Side-chain swaps in a minibinder against a bacterial phage-related protein

The target is a phage-related protein from bacteria: MLLVEEILNPLFNKTDYEGTGVFHMIKEKSCMPMNIYLVEQTSLTTPLYDFLGSISDKLRLAIFNKFTSYQTHGDVYHCKHLKMLNARIWKYKGAIFKLRVDSGKESARVLFIKHNNDLVILHAFLKSTRKTPKKDAHQAIAVLQQIDELNKLSWSI

The starting minibinder: QQQSFYFYSYMDALEFMAKLLQEGAEEPELEPIADKAYAMLDEGDLPPAPGHEGIDSDEDVFQALLALLDRNFDRFMRWRRRRQ

Folding the sequences together gives this model.
């Protein structure tokens, strides 16, 4: 999140903005590096590893390409297909993103968080219904809670 | 005067908005707004809000969410100030 002082930077072009009144997206490409992680494999996180091992090579590559595209092309390209796990329905604290990845007739959902400038994949599953299945939502939330405890992540605004 | 918020990352904007909605959802006045916003974020299958007809993509859903939160921003900020 940027403060108003970046608007006053003489290199900052107002036509690089897109947004409404209070909230704006800066269209200028970020230069900050982004790393993509899988959450460390444990008994809790084994389902992610089992999933990645069980899907077709084509779908696995599609998932990888979606995340590396984030590193290369920036945020505006990636807002398509990006949603969030509803914190009110699932009663968790945090922000778990839900990314749609299609490959042919197959469709996966990848649940991940952003930590600093890096992305951490928590869980993934094949789409079978429009809504996130209870087991997959609870799985991602459990992994998030474990990460918060181990890494002492804070939730603040 | 209220300060504008600028984001380089779509995900940072979504995370900030999710945190704001979680705080506001504890307040009955803000609960209906938070419910609508989260439905847009997670499902994207709700009918567009008035003034947002024709939304048909995840990008358009996000723009509708920004407009909804922008319209109600003062209400959220008044609630946060009361809690402090």
């Amino acid at each position: 999140m940027l403060l108003v002082e970046e608007i006053l930077n003489p290199l900052f072009n107002k036509t690089d903005y897109e947004g409404t009144g209070v909230f704006h997206m800066i269209k200028e490409k970020s230069c900050m590096p982004m790393n993509i992680y899988l959450v460390e494999q444990t008994s809790l996180t084994t389902p992610l590893y089992d999933f990645l091992g069980s899907i077709s090579d084509k779908l696995r590559l599609a998932i990888f390409n979606k995340f590396t595209s984030y590193q290369t092309h920036g945020d505006v390209y990636h807002c398509k297909h990006l949603k969030m796990l509803n914190a009110r329905i699932w009663k968790y604290k945090g922000a778990i993103f839900k990314l749609r990845v299609d490959s042919g007739k197959e469709s996966a959902r990848v649940l991940f968080i952003k930590h600093n400038n890096d992305l951490v994949i928590l869980h993934a599953f094949l789409k079978s219904t429009r809504k996130t299945p209870k087991k997959d939502a609870h799985q991602a939330i459990a992994v998030l809670q474990q990460i918060d405890e181990l890494n002492k992540l804070s939730w603040s605004i | 005067q209220q300060q504008s918020f600028y984001f380089y990352s779509y995900m940072d904007a979504l995370e900030f908005m999710a945190k704001l909605l979680q705080e506001g959802a504890e307040e009955p006045e803000l609960e209906p707004i938070a419910d609508k916003a989260y439905a847009m974020l997670d499902e994207g299958d709700l009918p567009p809000a008035p003034g947002h007809e024709g939304i048909d993509s995840d990008e358009d859903v996000f723009q509708a969410l920004l407009a909804l939160l922008d319209r109600n921003f003062d209400r959220f900020m008044r609630w946060r100030r009361r809690r402090q």

All structures here are computed, and the effects on binding are estimates drawn from them, untested by experiment.

1. D42T comes paired with L69S. On the binder's second helix, D42 hydrogen-bonds to the backbone of target N86 and forms a salt bridge with target K98; L69, on the third helix, grazes target F23. As modeled, the pair appears to impair binding severely, so the starting design remains the incumbent. No reliable binding mode emerges. Losing the salt bridge may matter, but either swap could be responsible.

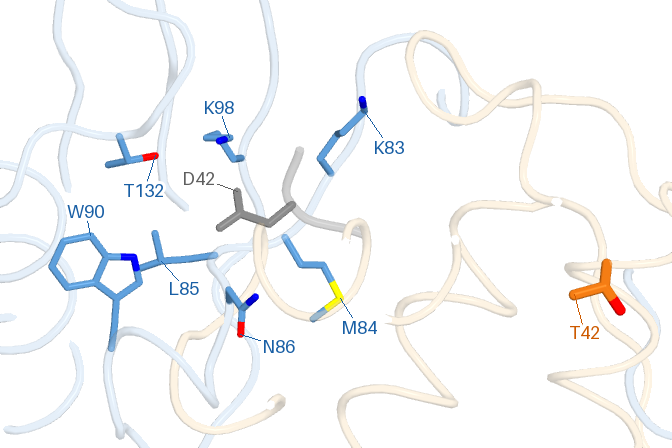
D42T, with the variant laid onto the earlier pose, shows the old side chain in gray, the new in orange, and target residues including N86 and K98 in blue. These views use one predicted model apiece and draw its polar contacts as dashes; a bond that most other predictions lack is treated as absent in the text.

2. Y8N changes the loop after the binder's strand, where Y8 rests on target I26. No real effect on affinity is expected, and the swap is not kept. The binder shifts, and N8 only brushes target M25, I26 and nearby residues, which suggests the ring is dispensable.

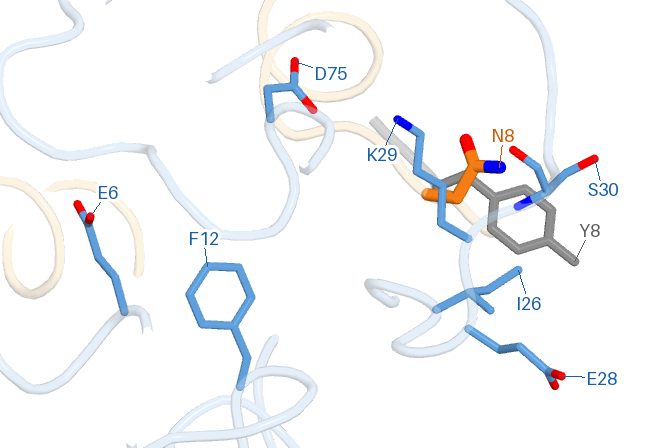
Y8N is shown with target I26, E28, K29, S30 and D75.

3. E59Q and F73M both alter the third helix, where E59 lies against target C79 and F73 against target V22 and F23. The predicted outcome is a less stable complex. Neither new residue holds a contact, and in the shifted pose binder F5 loses its backbone bond to target V22. The F73 ring may help seat the strand, though its effect is not isolated.

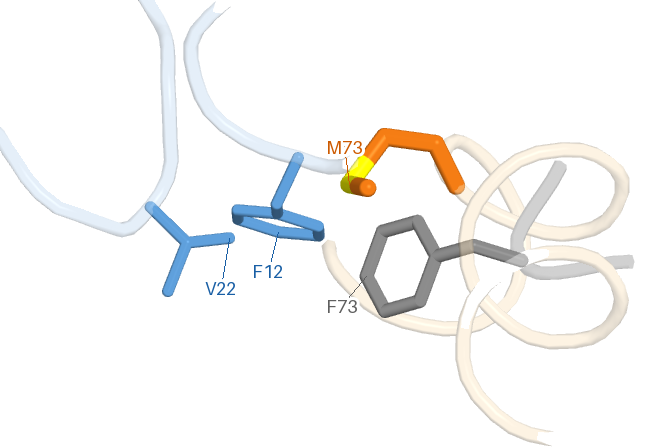
F73M is shown near target F12 and V22, with the old binder laid onto the new pose.

4. Y38N replaces a second-helix tyrosine that lies across target N86, A87 and R88. Once it is in the sequence, affinity is predicted to be lower. The binder cannot be placed with confidence; asparagine is probably too small and polar to cover that surface.

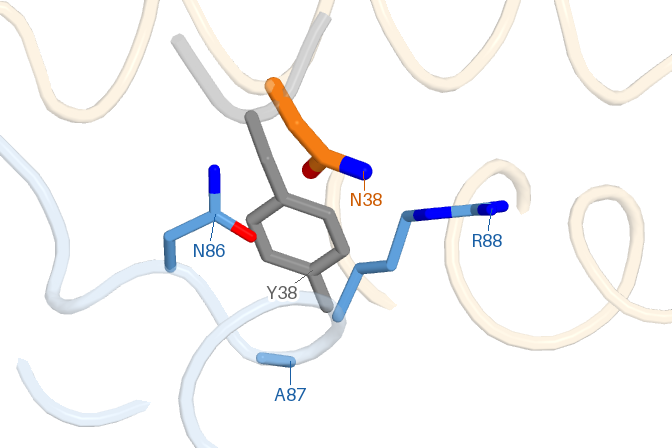
Y38N is shown with target N86, A87 and R88.

5. S4F and F5T sit in the binder's strand. S4 skims the target around V22 and H24, while F5 pairs its backbone with both and packs against target V22 and F23. For predicted binding, the pair is detrimental. The resulting pose is uncertain. Threonine generally suits a strand, so lost aromatic packing or added bulk at position 4 seems the likelier cause.

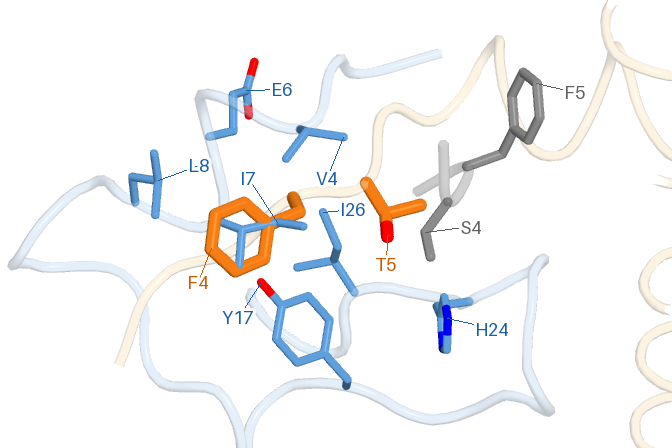
S4F and F5T are laid onto the earlier pose, near target I7, Y17 and H24.

6. M11W enlarges a first-helix residue nestled among target Y70, L82, F97, F112, K114 and L119. In the model, this swap appears to weaken binding. No dependable pose results, plausibly because this largely hydrophobic pocket accommodates a flexible methionine better than a broad, rigid indole.

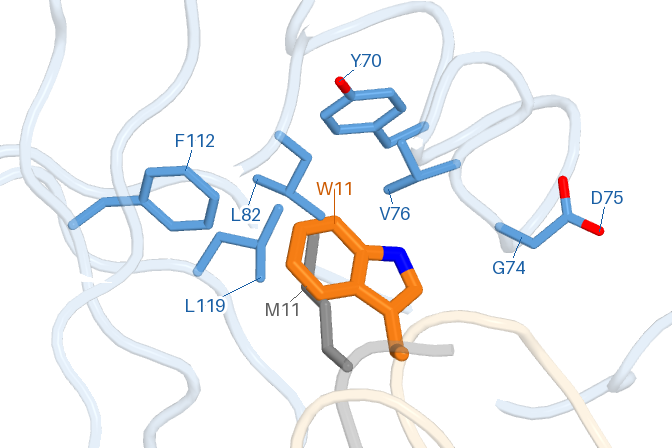
M11W is shown with target Y70, L82, F112 and L119.

7. Y8R returns to the loop tyrosine lying on target I26. The expected effect on affinity is detrimental. R8 scarcely reaches target I26 and E28, and the binder moves: its E43 gains salt bridges to target R109 and K127, while its F5 and D70 stop packing against target V22. Since asparagine is tolerated here, arginine's length or charge is a likelier culprit than the missing ring.

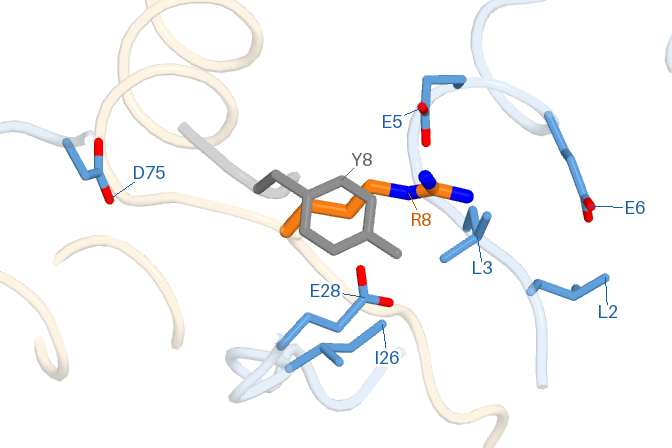
Y8R is shown with target I26, E28 and D75.

8. M40A trims a second-helix methionine that makes only glancing contact with target K83. The computed outcome is a much more stable complex, and this design becomes the incumbent. A40 has no lasting target contact, but the binder resettles. Its Y38 gains a hydrogen bond to the backbone of target A87, its G44 backbone bonds to target K83, and its D58 trades packing against target K80 for H78. The benefit looks indirect, perhaps because removing bulk lets the helix seat better.

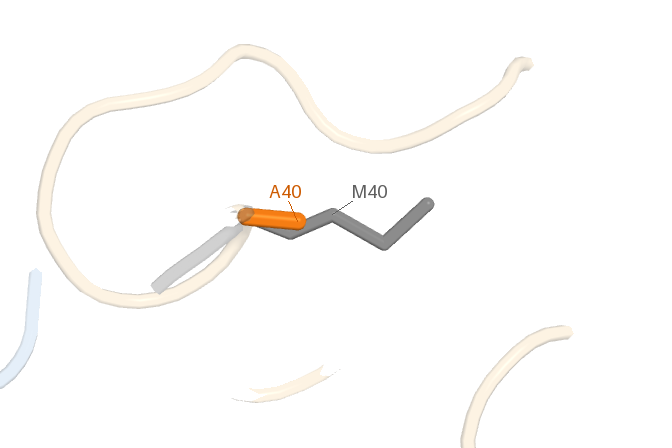
M40A is shown with no target residue close enough to draw.

9. Y6S and V61E are tried on the new incumbent, whose strand residue Y6 covers target H24 and I26 and whose third-helix V61 meets target C79 and K80. With both in the sequence, predicted affinity is far lower. In a shifted pose, S6 hardly touches target I26, E61 forms a salt bridge with target K83, and binder S9 and Y10 let go of target D75. The new charge pair apparently cannot make up for the lost contacts.

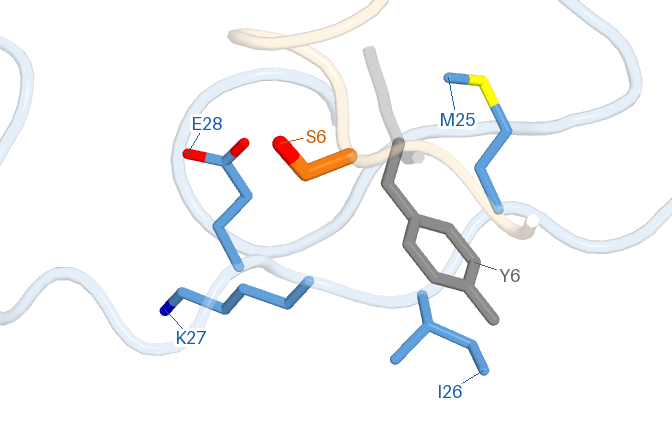
Y6S is shown near target M25, I26 and K27, with the old binder laid onto the new pose.

10. F5V and Y6M replace neighboring rings on the strand, F5 lying against target Y17, V22 and F23, and Y6 against target H24 and I26. For modeled binding, the pair is strongly detrimental. There is no trustworthy pose to inspect. Both replacements are hydrophobic, which hints that ring size or shape matters in at least one of these positions.

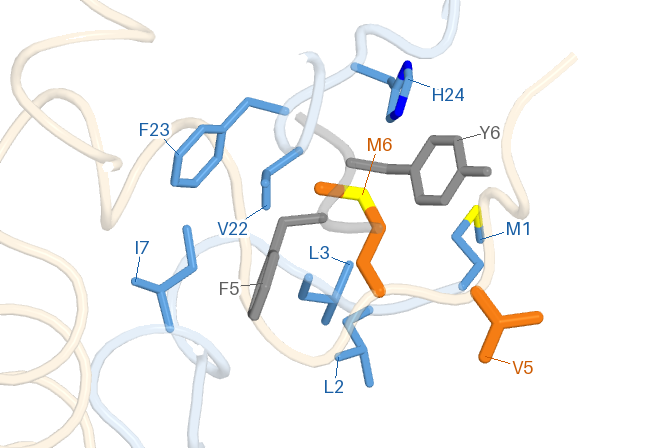
F5V and Y6M are laid onto the earlier pose, near target V22, F23 and H24.

11. D74N and R75I change two third-helix residues with no persistent target contact. Modeled together, they appear to enhance binding, and both join M40A in the incumbent. N74 lies against target T20 and hydrogen-bonds to the backbone of target G21, while I75 stays off the interface. Elsewhere, target R88 exchanges its salt bridge with binder E31 for contacts with binder L21 and A34. The new amide, able to donate a hydrogen bond, is an attractive explanation, but neither swap is tried alone.

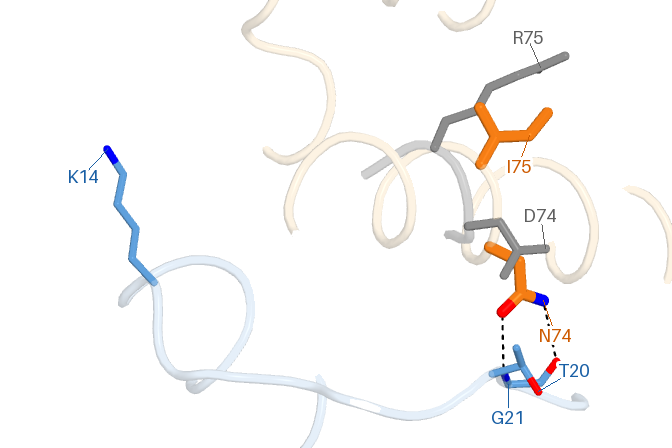
D74N and R75I are shown with target K14, T20 and G21.

12. S4E replaces a strand serine that now hydrogen-bonds to target H24. Little effect on affinity is expected, and the incumbent stays. E4 leans on that histidine instead, and binder R81 gains a bond to the backbone of target E18. The serine's hydrogen bond seems replaceable.

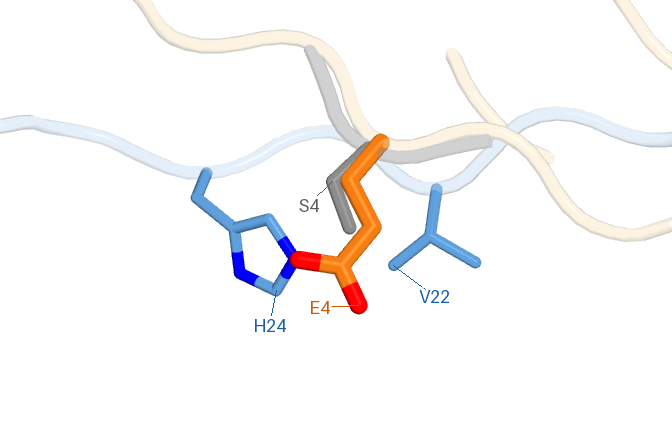
S4E is shown with target V22 and H24.

13. Q22E is combined with D70E. First-helix Q22 touches target A87 and bonds to the backbone of target G94, while third-helix D70 rests on target F23. The predicted outcome leaves the complex about as stable as before, and neither swap is kept. E70 preserves its contact, whereas E22 disengages. Gains elsewhere, including a bond from binder S9 to target K114, may offset the losses.

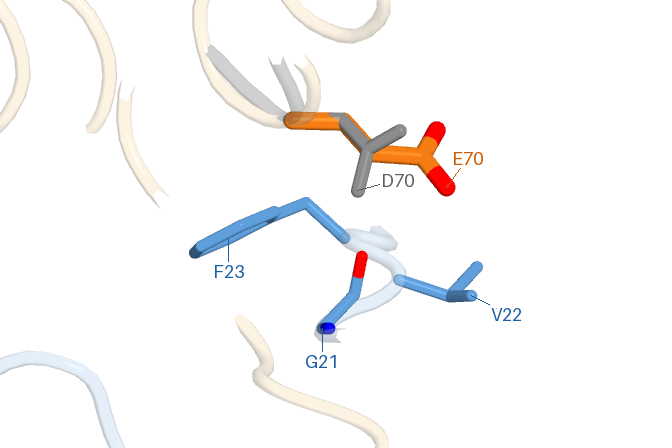
D70E is shown with target G21, V22 and F23.

14. L69F enlarges a third-helix leucine that packs against target F23 in the incumbent. Once it is in place, affinity is expected to be much lower. F69 still meets that ring, but binder Y6 loses target M1, and binder L21 and A34 lose target R88. Other contacts form, so the size of the drop is not well explained; crowding is one possibility.

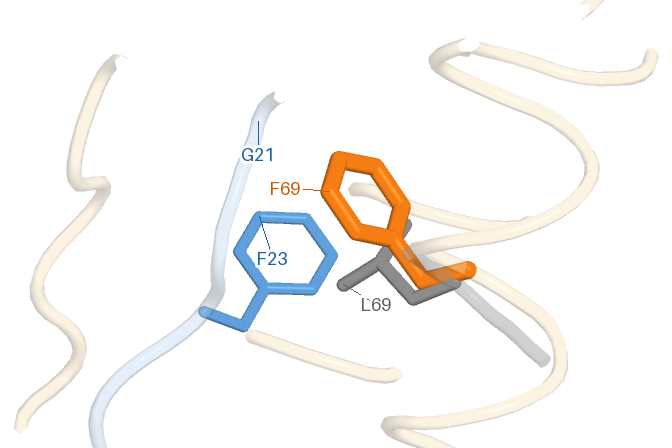
L69F is shown with target G21 and F23.

15. E43N alters the end of the second helix, where the E43 backbone hydrogen-bonds to target R130. For predicted binding, the swap is about neutral, and it is not carried forward. The N43 backbone keeps that bond and adds one to target K83. A main-chain contact presumably depends little on the side chain.

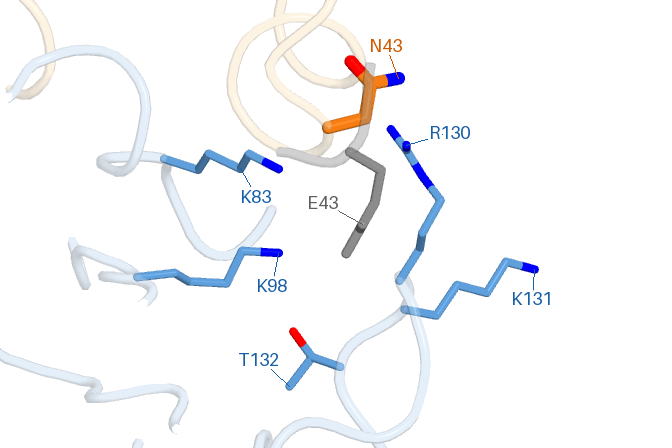
E43N is shown with target K83, K98 and R130.

16. Y38F removes the hydroxyl from a tyrosine that covers target M84, N86, A87 and R88 and bonds to the A87 backbone. As modeled, it appears to leave binding essentially unaffected, so the incumbent stands. F38 loses the hydrogen bond but still spans target N86 to R88. Set beside Y38N, this suggests the ring matters more than its hydroxyl.

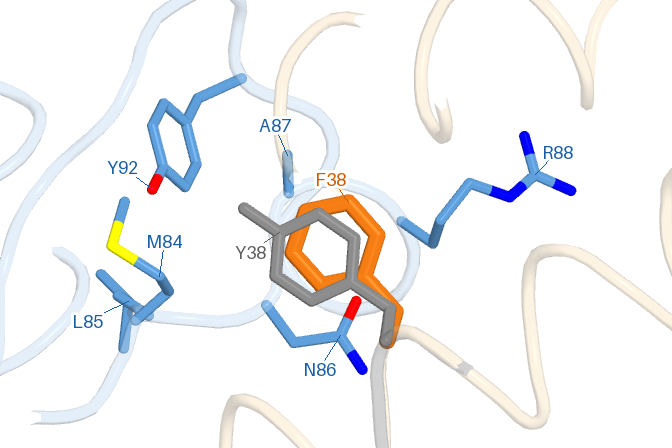
Y38F is shown with target M84, N86, A87 and R88.

17. F7G strips the side chain from a strand residue that touches target V4 and F23 and pairs its backbone with target H24 and I26. The computed effect on affinity is severely detrimental. No convincing pose remains. Glycine removes the ring's packing and probably also loosens the strand needed for backbone pairing.

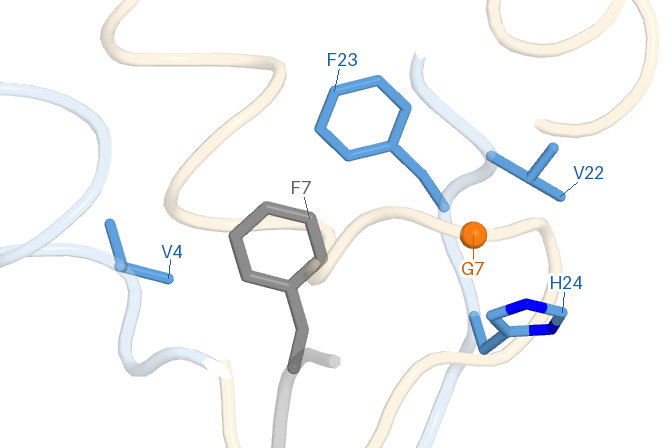
F7G is laid onto the earlier pose, near target V4, V22, F23 and H24.

The best design overall is design 11, which carries M40A, D74N and R75I and is predicted to bind far better than the start, with a confidently modeled interface: QQQSFYFYSYMDALEFMAKLLQEGAEEPELEPIADKAYAALDEGDLPPAPGHEGIDSDEDVFQALLALLDRNFNIFMRWRRRRQ

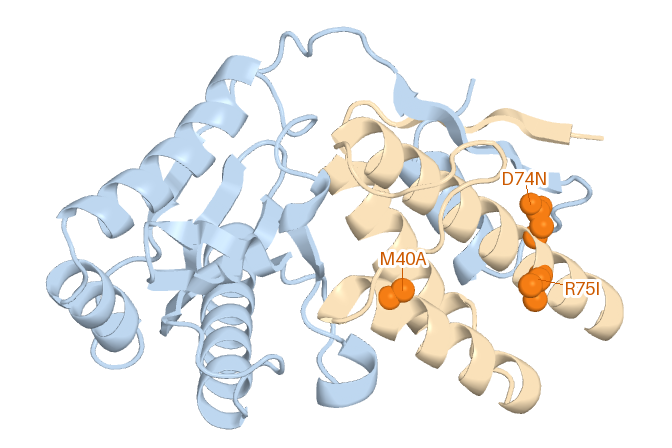
The final complex shows the target in pale blue and the binder in pale orange, with side chains that differ from the start as orange spheres.

The predictions favor a binder that pairs a strand with target T20 to I26 and carries aromatic side chains at its own positions 5, 6 and 7, although only F7 is tested alone. On the first helix, they prefer flexible M11 to tryptophan in the pocket around target Y70, L82 and F112. On the second, they favor an aromatic ring at 38 over target N86 to R88, and a small residue at 40, the clearest single gain. Binder D42, paired with target K98, looks worth keeping on less direct evidence.

On the third helix, the models favor leucine at 69 beside target F23. Paired swaps also point, less firmly, to V61 against target C79 and K80, a ring at 73, and an amide at 74 within reach of the target's G21 backbone.

Binder positions 4, 22, 43 and 70 tolerate the polar swaps tried, and position 8 accepts asparagine but fares worse with arginine. The predictions argue against adding bulk at 11 or 69, removing the rings of the strand or of position 38, and giving up established packing for a new salt bridge.